# Reading a nanobody's interface with a bacterial monooxygenase

The starting design is a nanobody that rests all three of its binding loops against an antibiotic biosynthesis monooxygenase from Flavobacteriaceae. The structures and binding effects here are model predictions, and experiments might show something different.

Target sequence: MIQRIWHGYTAPENAEAYETLLKEDIMPGIANKQIPGYLGMQILRRVSEENQGEIEFITIMNFSKLEDIKGFVGKNYAMANLPEKAVKLMKRYDTQSQHYDIRDQQEY

Starting nanobody: EVQLQASGGGLVQAGGSLRLSCAASRSDVNFYYMGWYRQAPGKQRELVASIDGLGDEKYPDSVKGRFAISRDNAENTVYLQMNSLKPEDTAVYYCNTKDLNDEEFWGQGTQVTVSS

Backbone model:
Amino acid sequence: MIQRIWHGYTAPENAEAYETLLKEDIMPGIANKQIPGYLGMQILRRVSEENQGEIEFITIMNFSKLEDIKGFVGKNYAMANLPEKAVKLMKRYDTQSQHYDIRDQQEY
Amino acid sequence: EVQLQASGGGLVQAGGSLRLSCAASRSDVNFYYMGWYRQAPGKQRELVASIDGLGDEKYPDSVKGRFAISRDNAENTVYLQMNSLKPEDTAVYYCNTKDLNDEEFWGQGTQVTVSS
Repeated sequence: MIQRIWHGYTAPENAEAYETLLKEDIMPGIANKQIPGYLGMQILRRVSEENQGEIEFITIMNFSKLEDIKGFVGKNYAMANLPEKAVKLMKRYDTQSQHYDIRDQQEY
Repeated sequence: EVQLQASGGGLVQAGGSLRLSCAASRSDVNFYYMGWYRQAPGKQRELVASIDGLGDEKYPDSVKGRFAISRDNAENTVYLQMNSLKPEDTAVYYCNTKDLNDEEFWGQGTQVTVSS
């Protein structure tokens, strides 16, 4: 199982709108496309006690294998693949995504 | 610099079909937006189809159900399948893309003429 991880940063005033867009539009929209090998998505919002002028979000997409990611985004699979609605809410964002193989997972 | 090459236009009878394609000159760029616009003489350029980085499609009511946009990320190419063509679809069709640095690119256009 491969995780595709992306980081985006909103201005504080856009954070709630972006989180809602992710939960109610982007995540269900991706699921409805029935992408081969796509297993699901987690949405993370950074916990911080400091006001830094931006709010960090992480999306973690799970795929069965790297070839399924190439089928989704193309041969330049490290490049980010973003909807226009999300780009319009960002202050800044990563133009690339990172890919990780899960080697171990334990619950205690 | 990205250059967009649009093709597939031509003369077609009403009720017919055409497939437009638009290829980017570079394969190392990802676009979060690819779209088709059209402009008839004396009119404003208008959107006829768009597809974003996640494959979400948008159509105005005037073409919904008749036109279909698609993209091939391996070839950095966007397509417009136009079915049930009408004389009012006659226009120059332009492809448009936006990359992750918010740079916008336009093709030179391809003429579509639908005869009655």

Residues are numbered sequentially along each chain, without an antibody numbering scheme. The binder's CDR1 lies along the target's Asn76, Met79, Glu84 and Val87. CDR2 meets target residues Ile30, Lys33, Phe72 and Asn81 through Pro83, while CDR3 reaches Tyr93 and Thr95. Every mutation is in the binder, and each variant is built on and compared with the best design so far.

## CDR1 and CDR2

What does p.Tyr32Lys do in CDR1? By the model, it makes binding less likely. The tyrosine lies against the target's Glu84 and Val87. Lysine could in principle pair with the glutamate, but the variant has no reliable placement, perhaps because a flexible chain cannot replace a flat ring.

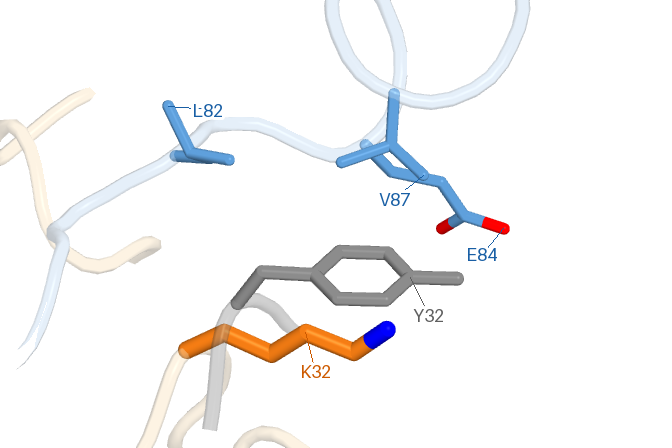
Close-up of p.Tyr32Lys near target Leu82, Glu84 and Val87, with the old side chain gray, the new one orange and target residues blue. Here and below, any dashes link polar atoms that lie close in one sampled model; the text follows the consensus of the predictions, so the two can differ.

How does p.Leu54Phe fare in CDR2? This variant is more likely to bind, the model says, and becomes the best design so far. Phenylalanine keeps leucine's contacts with target Ile30, Phe72, Asn81 and Pro83, adds Ile26 and Leu82, and hydrogen-bonds through its backbone to Lys33. The ring probably fills this largely hydrophobic pocket better. Nearby, binder Lys58 gains a salt bridge to target Glu84, while binder Asp56 loses its own to target Lys33.

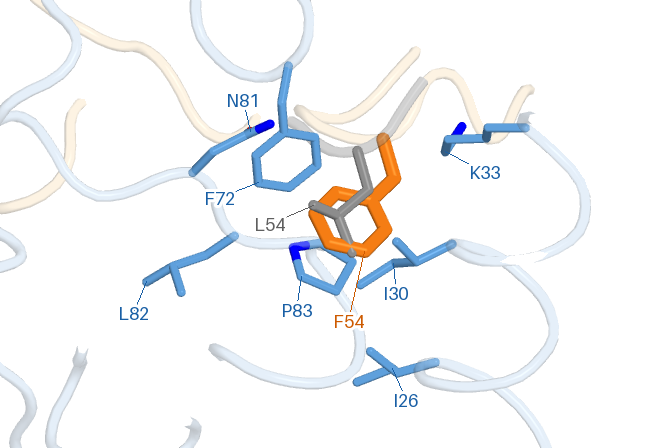
The p.Leu54Phe site with target Ile26, Ile30, Phe72 and Pro83.

What about p.Tyr32Asn? Predicted binding becomes far less likely. The model cannot settle on a pose, and a short, polar asparagine presumably covers target Val87 poorly.

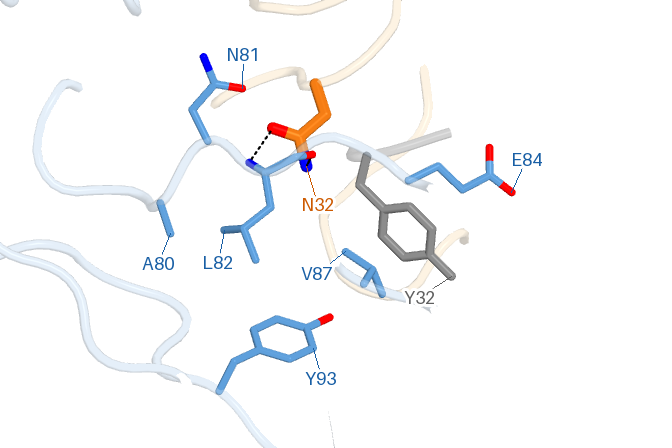
A view of p.Tyr32Asn beside target Leu82, Glu84 and Val87.

Next door, what comes of p.Tyr33Leu? The model finds this variant much less likely to bind. The tyrosine leans on target Glu84, and with leucine the complex has no dependable arrangement. That contact alone does not explain so large a drop.

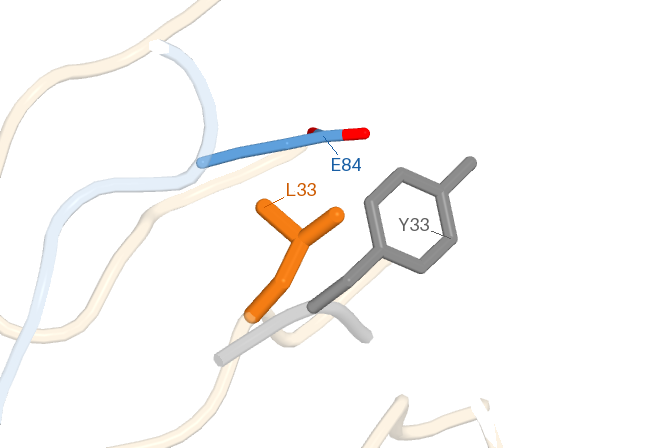
The p.Tyr33Leu site and target Glu84.

## CDR3 and CDR1

How do p.Leu100Val and p.Asn101Asp work together in CDR3? The modelled chance of binding falls sharply. Binder Leu100 nestles among target Ala80, Leu82, Tyr93 and Thr95, while binder Asn101 only grazes Thr95. The pair shortens one side chain and adds a charge, but with no trustworthy pose, neither change can be singled out.

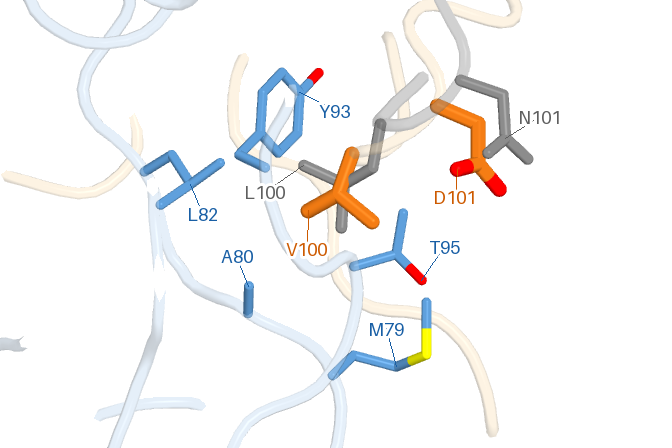
Mutations p.Leu100Val and p.Asn101Asp near target Ala80, Leu82, Tyr93 and Thr95.

And p.Tyr32Phe with p.Asp102Leu? Binding is less likely, according to the model. Position 32 keeps its ring but loses its hydroxyl, and binder Asp102 has no stable target contact to lose. The pose becomes uncertain, and either mutation could be responsible.

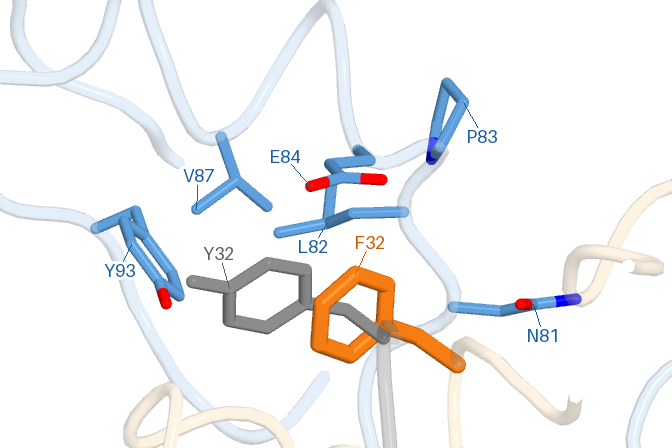
The p.Tyr32Phe site with target Leu82, Glu84 and Val87.

What happens with p.Tyr32Trp? The variant is predicted to be far less likely to bind, and it docks unreliably. Tryptophan may be too bulky beside target Glu84 and Val87. Together, these variants suggest that the site suits tyrosine's particular shape and polarity. Tyr32 stays.

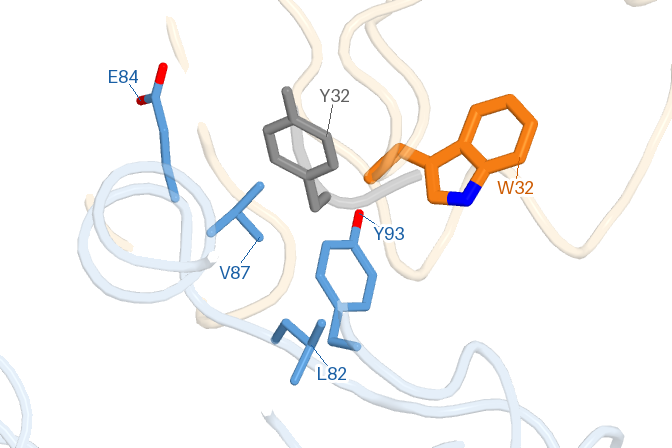
Mutation p.Tyr32Trp laid onto the earlier design's pose, near target Leu82, Glu84 and Val87.

## CDR2 and the neighboring loops

What is the effect of p.Gly53Asp? It leaves the nanobody less likely to bind in the model. The glycine skims target Asn81 and Leu82, and the variant has no settled pose. A charged side chain may crowd this close approach or restrict the loop's backbone.

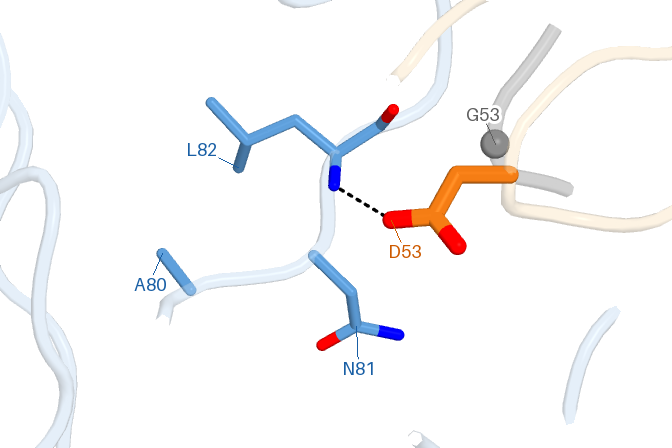
Mutation p.Gly53Asp beside target Ala80, Asn81 and Leu82.

How about p.Gly55Tyr with p.Asn101Asp? The model rates binding more likely, and both are carried forward. Binder Gly55 has no steady contact by this stage, whereas tyrosine lies against target Lys33, Ile35 and Phe72. It also hydrogen-bonds to Phe72's backbone and, through its own backbone, to Lys33, a bond that binder Phe54 gives up. Binder Asp101 makes no lasting contact, so the tyrosine is the plausible contributor, though it is not tested alone.

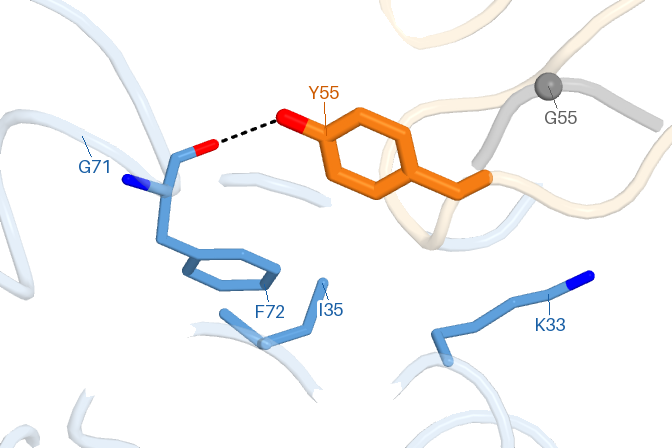
The p.Gly55Tyr site with target Lys33, Ile35 and Phe72.

What follows from p.Val29Tyr with p.Leu100Val? Predicted binding again becomes more likely, and this is now the best design so far. Binder position 29 has no steady target contact before or after. Valine at 100 loses target Leu82 but keeps Met79, Ala80, Thr95 and the backbone hydrogen bond to Tyr93. Meanwhile, binder Asn30 gains contact with target Val73 and a bond to Asn76's backbone, and binder Tyr55 loses its bond to target Phe72. Credit cannot be divided, but Val100 and Asp101, unfavorable together earlier, now coexist.

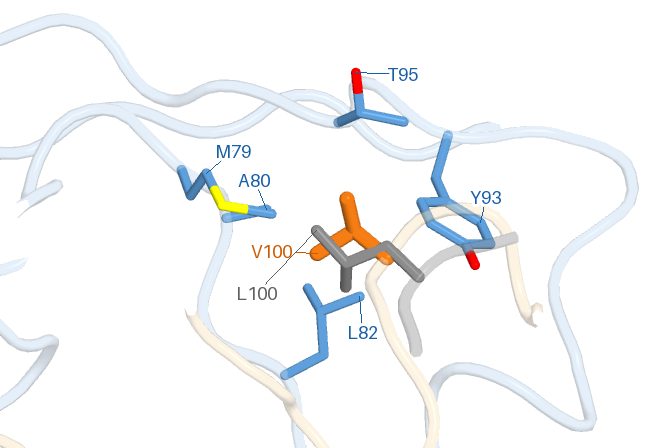
The p.Leu100Val site with target Met79, Ala80, Tyr93 and Thr95.

Where do p.Tyr55Val and p.Asp56Glu lead? To a design the model considers far less likely to bind. Valine removes the ring lying across target Lys33, Ile35 and Phe72, and glutamate lengthens an acid now paired with target Lys85. Either might account for the lack of a clear pose.

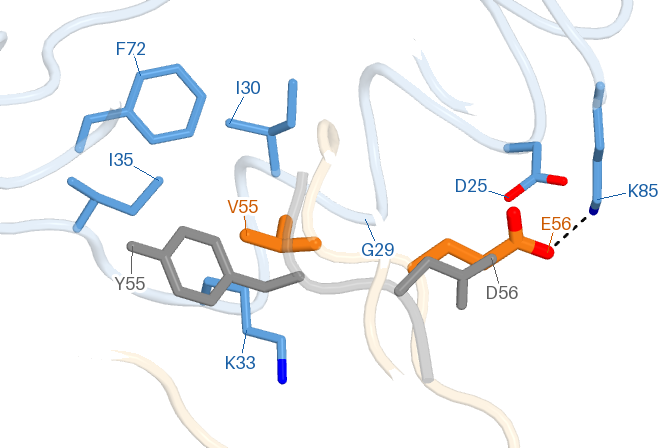
Mutations p.Tyr55Val and p.Asp56Glu near target Lys33, Ile35, Phe72 and Lys85.

What of p.Asp28Thr with p.Tyr55Glu? The computed likelihood of binding drops steeply. Binder Asp28 only brushes target Asn76, so the lost ring at 55 is the stronger suspect. Glutamate might attract target Lys33 but is a poor partner for Ile35 and Phe72. No reliable pose is available to check this.

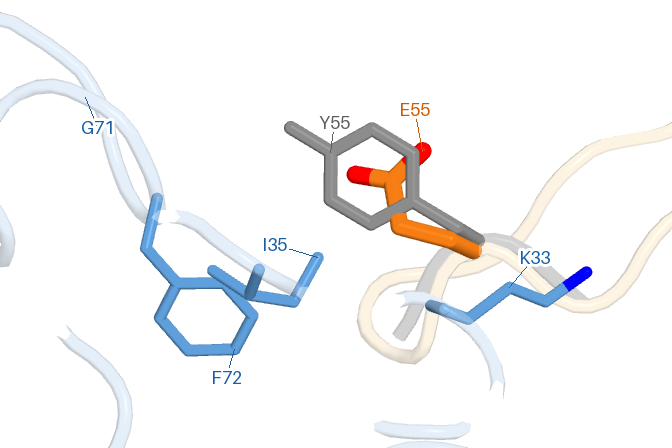
Mutation p.Tyr55Glu laid onto the earlier design's pose, near target Lys33, Ile35 and Phe72.

What does p.Asp56Gln do alone? By the model, binding is about as likely as before, so Asp56 stays. Glutamine gives up the salt bridge to target Lys85 and lightly touches Asp25, Gly29, Ile30 and Lys33. Binder Glu57 picks up a salt bridge to target Lys33, which may compensate.

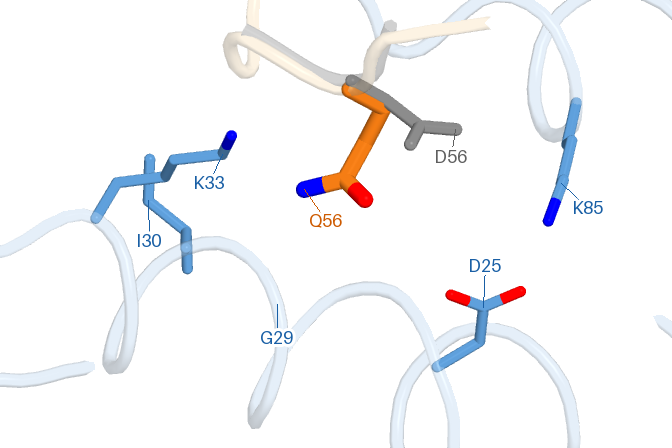
The p.Asp56Gln site with target Asp25, Lys33 and Lys85.

## CDR1 along the target's loop and helix

How does p.Asn30Tyr turn out? It is much less likely to bind, the model predicts. Tyrosine keeps the contacts with target Val73 and Met79 and forms a hydrogen bond to Asn81, but loses Asn76, including the bond to its backbone. The compact asparagine seems better matched to this loop.

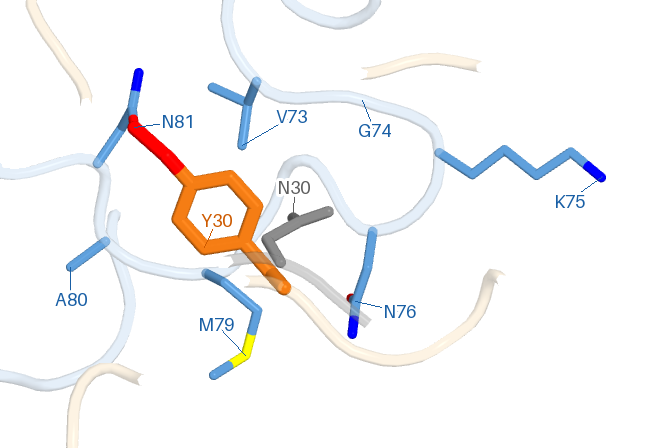
Mutation p.Asn30Tyr among target Val73, Asn76, Met79 and Asn81.

What does p.Tyr33Leu do in the current design? This time the model makes binding more likely, and the mutation is kept. Leucine rests on target Glu84 as tyrosine did, and binder Ser27 gains contact with target Lys75. These contacts do not explain the reversal, but the design has since changed in all three loops, so the effect evidently depends on its background.

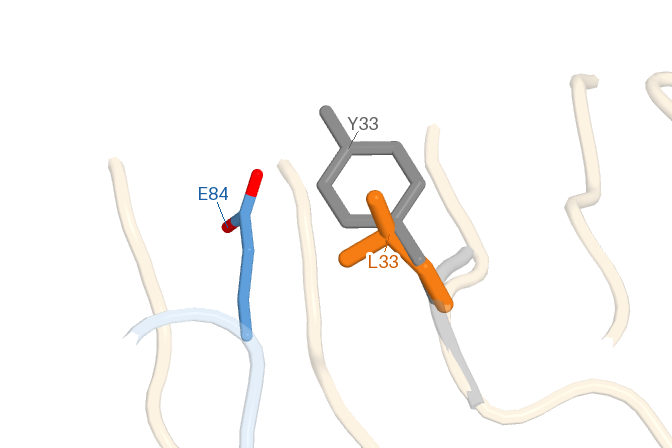
Another view of p.Tyr33Leu against target Glu84.

## The CDR2 pocket and the edge of CDR1

What results from p.Asp52Phe? Modelled binding is far less likely. The aspartate tucks against target Pro83 and Glu84 and hydrogen-bonds to Glu84's backbone. A phenyl ring cannot make that bond and needs more room, which may be why no convincing pose emerges.

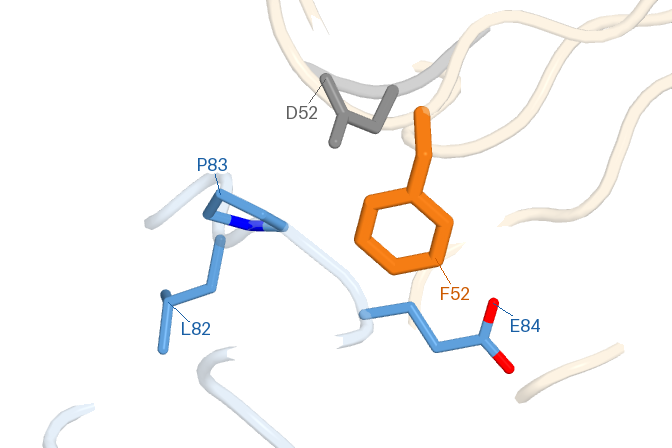
The p.Asp52Phe site with target Leu82, Pro83 and Glu84.

How do p.Gly53Trp and p.Tyr55Glu fare? The pair is far less likely to bind, by the model, and its placement is uncertain. Binder Gly53 now hydrogen-bonds through its backbone to target Asn81 and Leu82, probably leaving little space for tryptophan. The ring at 55 also disappears, so the two effects cannot be separated.

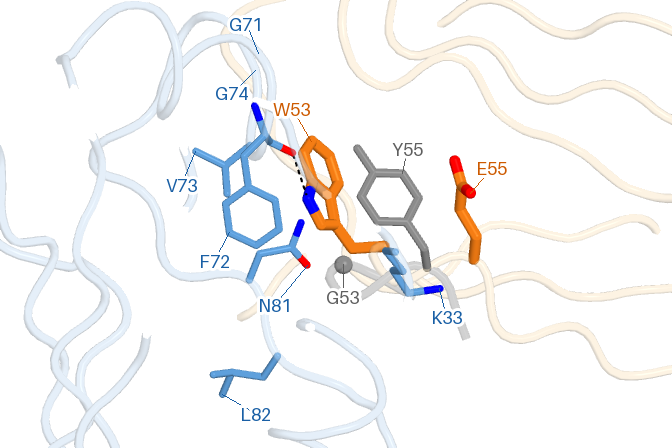
Mutations p.Gly53Trp and p.Tyr55Glu near target Lys33, Phe72, Asn81 and Leu82.

What about p.Ser27Tyr in CDR1? The predicted chance of binding goes down. Serine and tyrosine both touch target Lys75, so the ring finds no new partner, but the contacts do not show why it does worse.

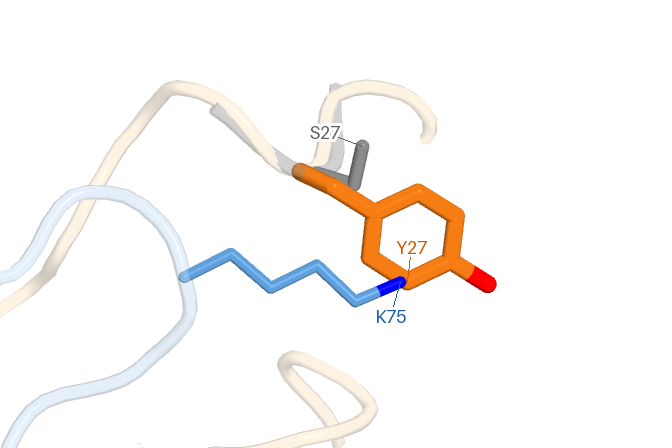
Mutation p.Ser27Tyr beside target Lys75.

What does p.Phe54Ile do? The model judges binding far less likely. Phenylalanine by now reaches target Met61 along with the rest of its pocket, while isoleucine keeps only Phe72. The nanobody shifts, and binder Leu33 and Asp52 lose their snug contact with target Glu84. Since leucine also trails phenylalanine here, the pocket appears to prefer a broad ring.

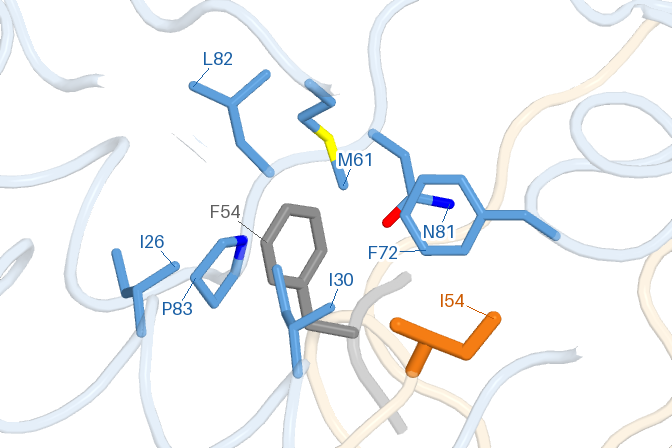
The p.Phe54Ile site with target Ile26, Ile30, Met61, Phe72 and Pro83.

## The interface as a whole

The best design overall carries p.Val29Tyr, p.Tyr33Leu, p.Leu54Phe, p.Gly55Tyr, p.Leu100Val and p.Asn101Asp. The model finds it far more likely to bind than the starting nanobody and is confident in its interface.

Final sequence: EVQLQASGGGLVQAGGSLRLSCAASRSDYNFYLMGWYRQAPGKQRELVASIDGFYDEKYPDSVKGRFAISRDNAENTVYLQMNSLKPEDTAVYYCNTKDVDDEEFWGQGTQVTVSS

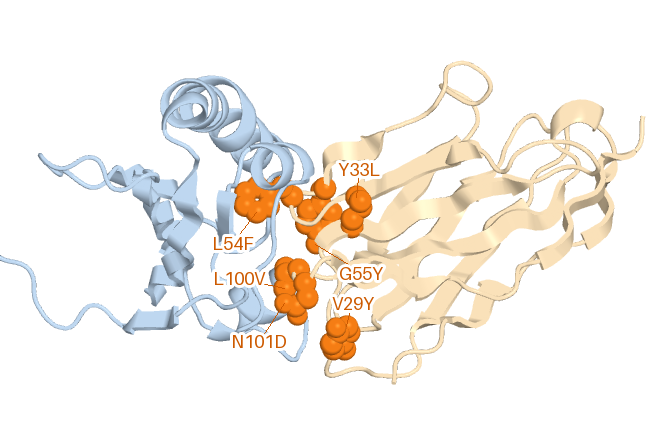
The whole final complex, with the target pale blue, the binder pale orange and side chains that differ from the start as orange spheres.

The predictions favor an interface centered on CDR2: phenylalanine at binder position 54 in the pocket around target Ile26, Ile30, Met61 and Phe72, and tyrosine at 55 across target Lys33 and Ile35. Beside them, they favor a small hydrogen-bonding aspartate at 52 and glycine at 53, close to the target's backbone. Position 56 tolerates glutamine.

In the binder's CDR1, they favor serine at 27, asparagine at 30 for the bond to target Asn76, and tyrosine at 32 against target Val87. In CDR3, position 100 holds a hydrophobic side chain and a backbone bond to target Tyr93. Leu33 and Val100 are favored only in the later background.

The predictions argue against bulky rings at binder positions 27, 30 and 52, adding a side chain at 53, and replacing the aromatic residues at 32, 54 and 55, although the evidence at 55 comes only from paired mutations.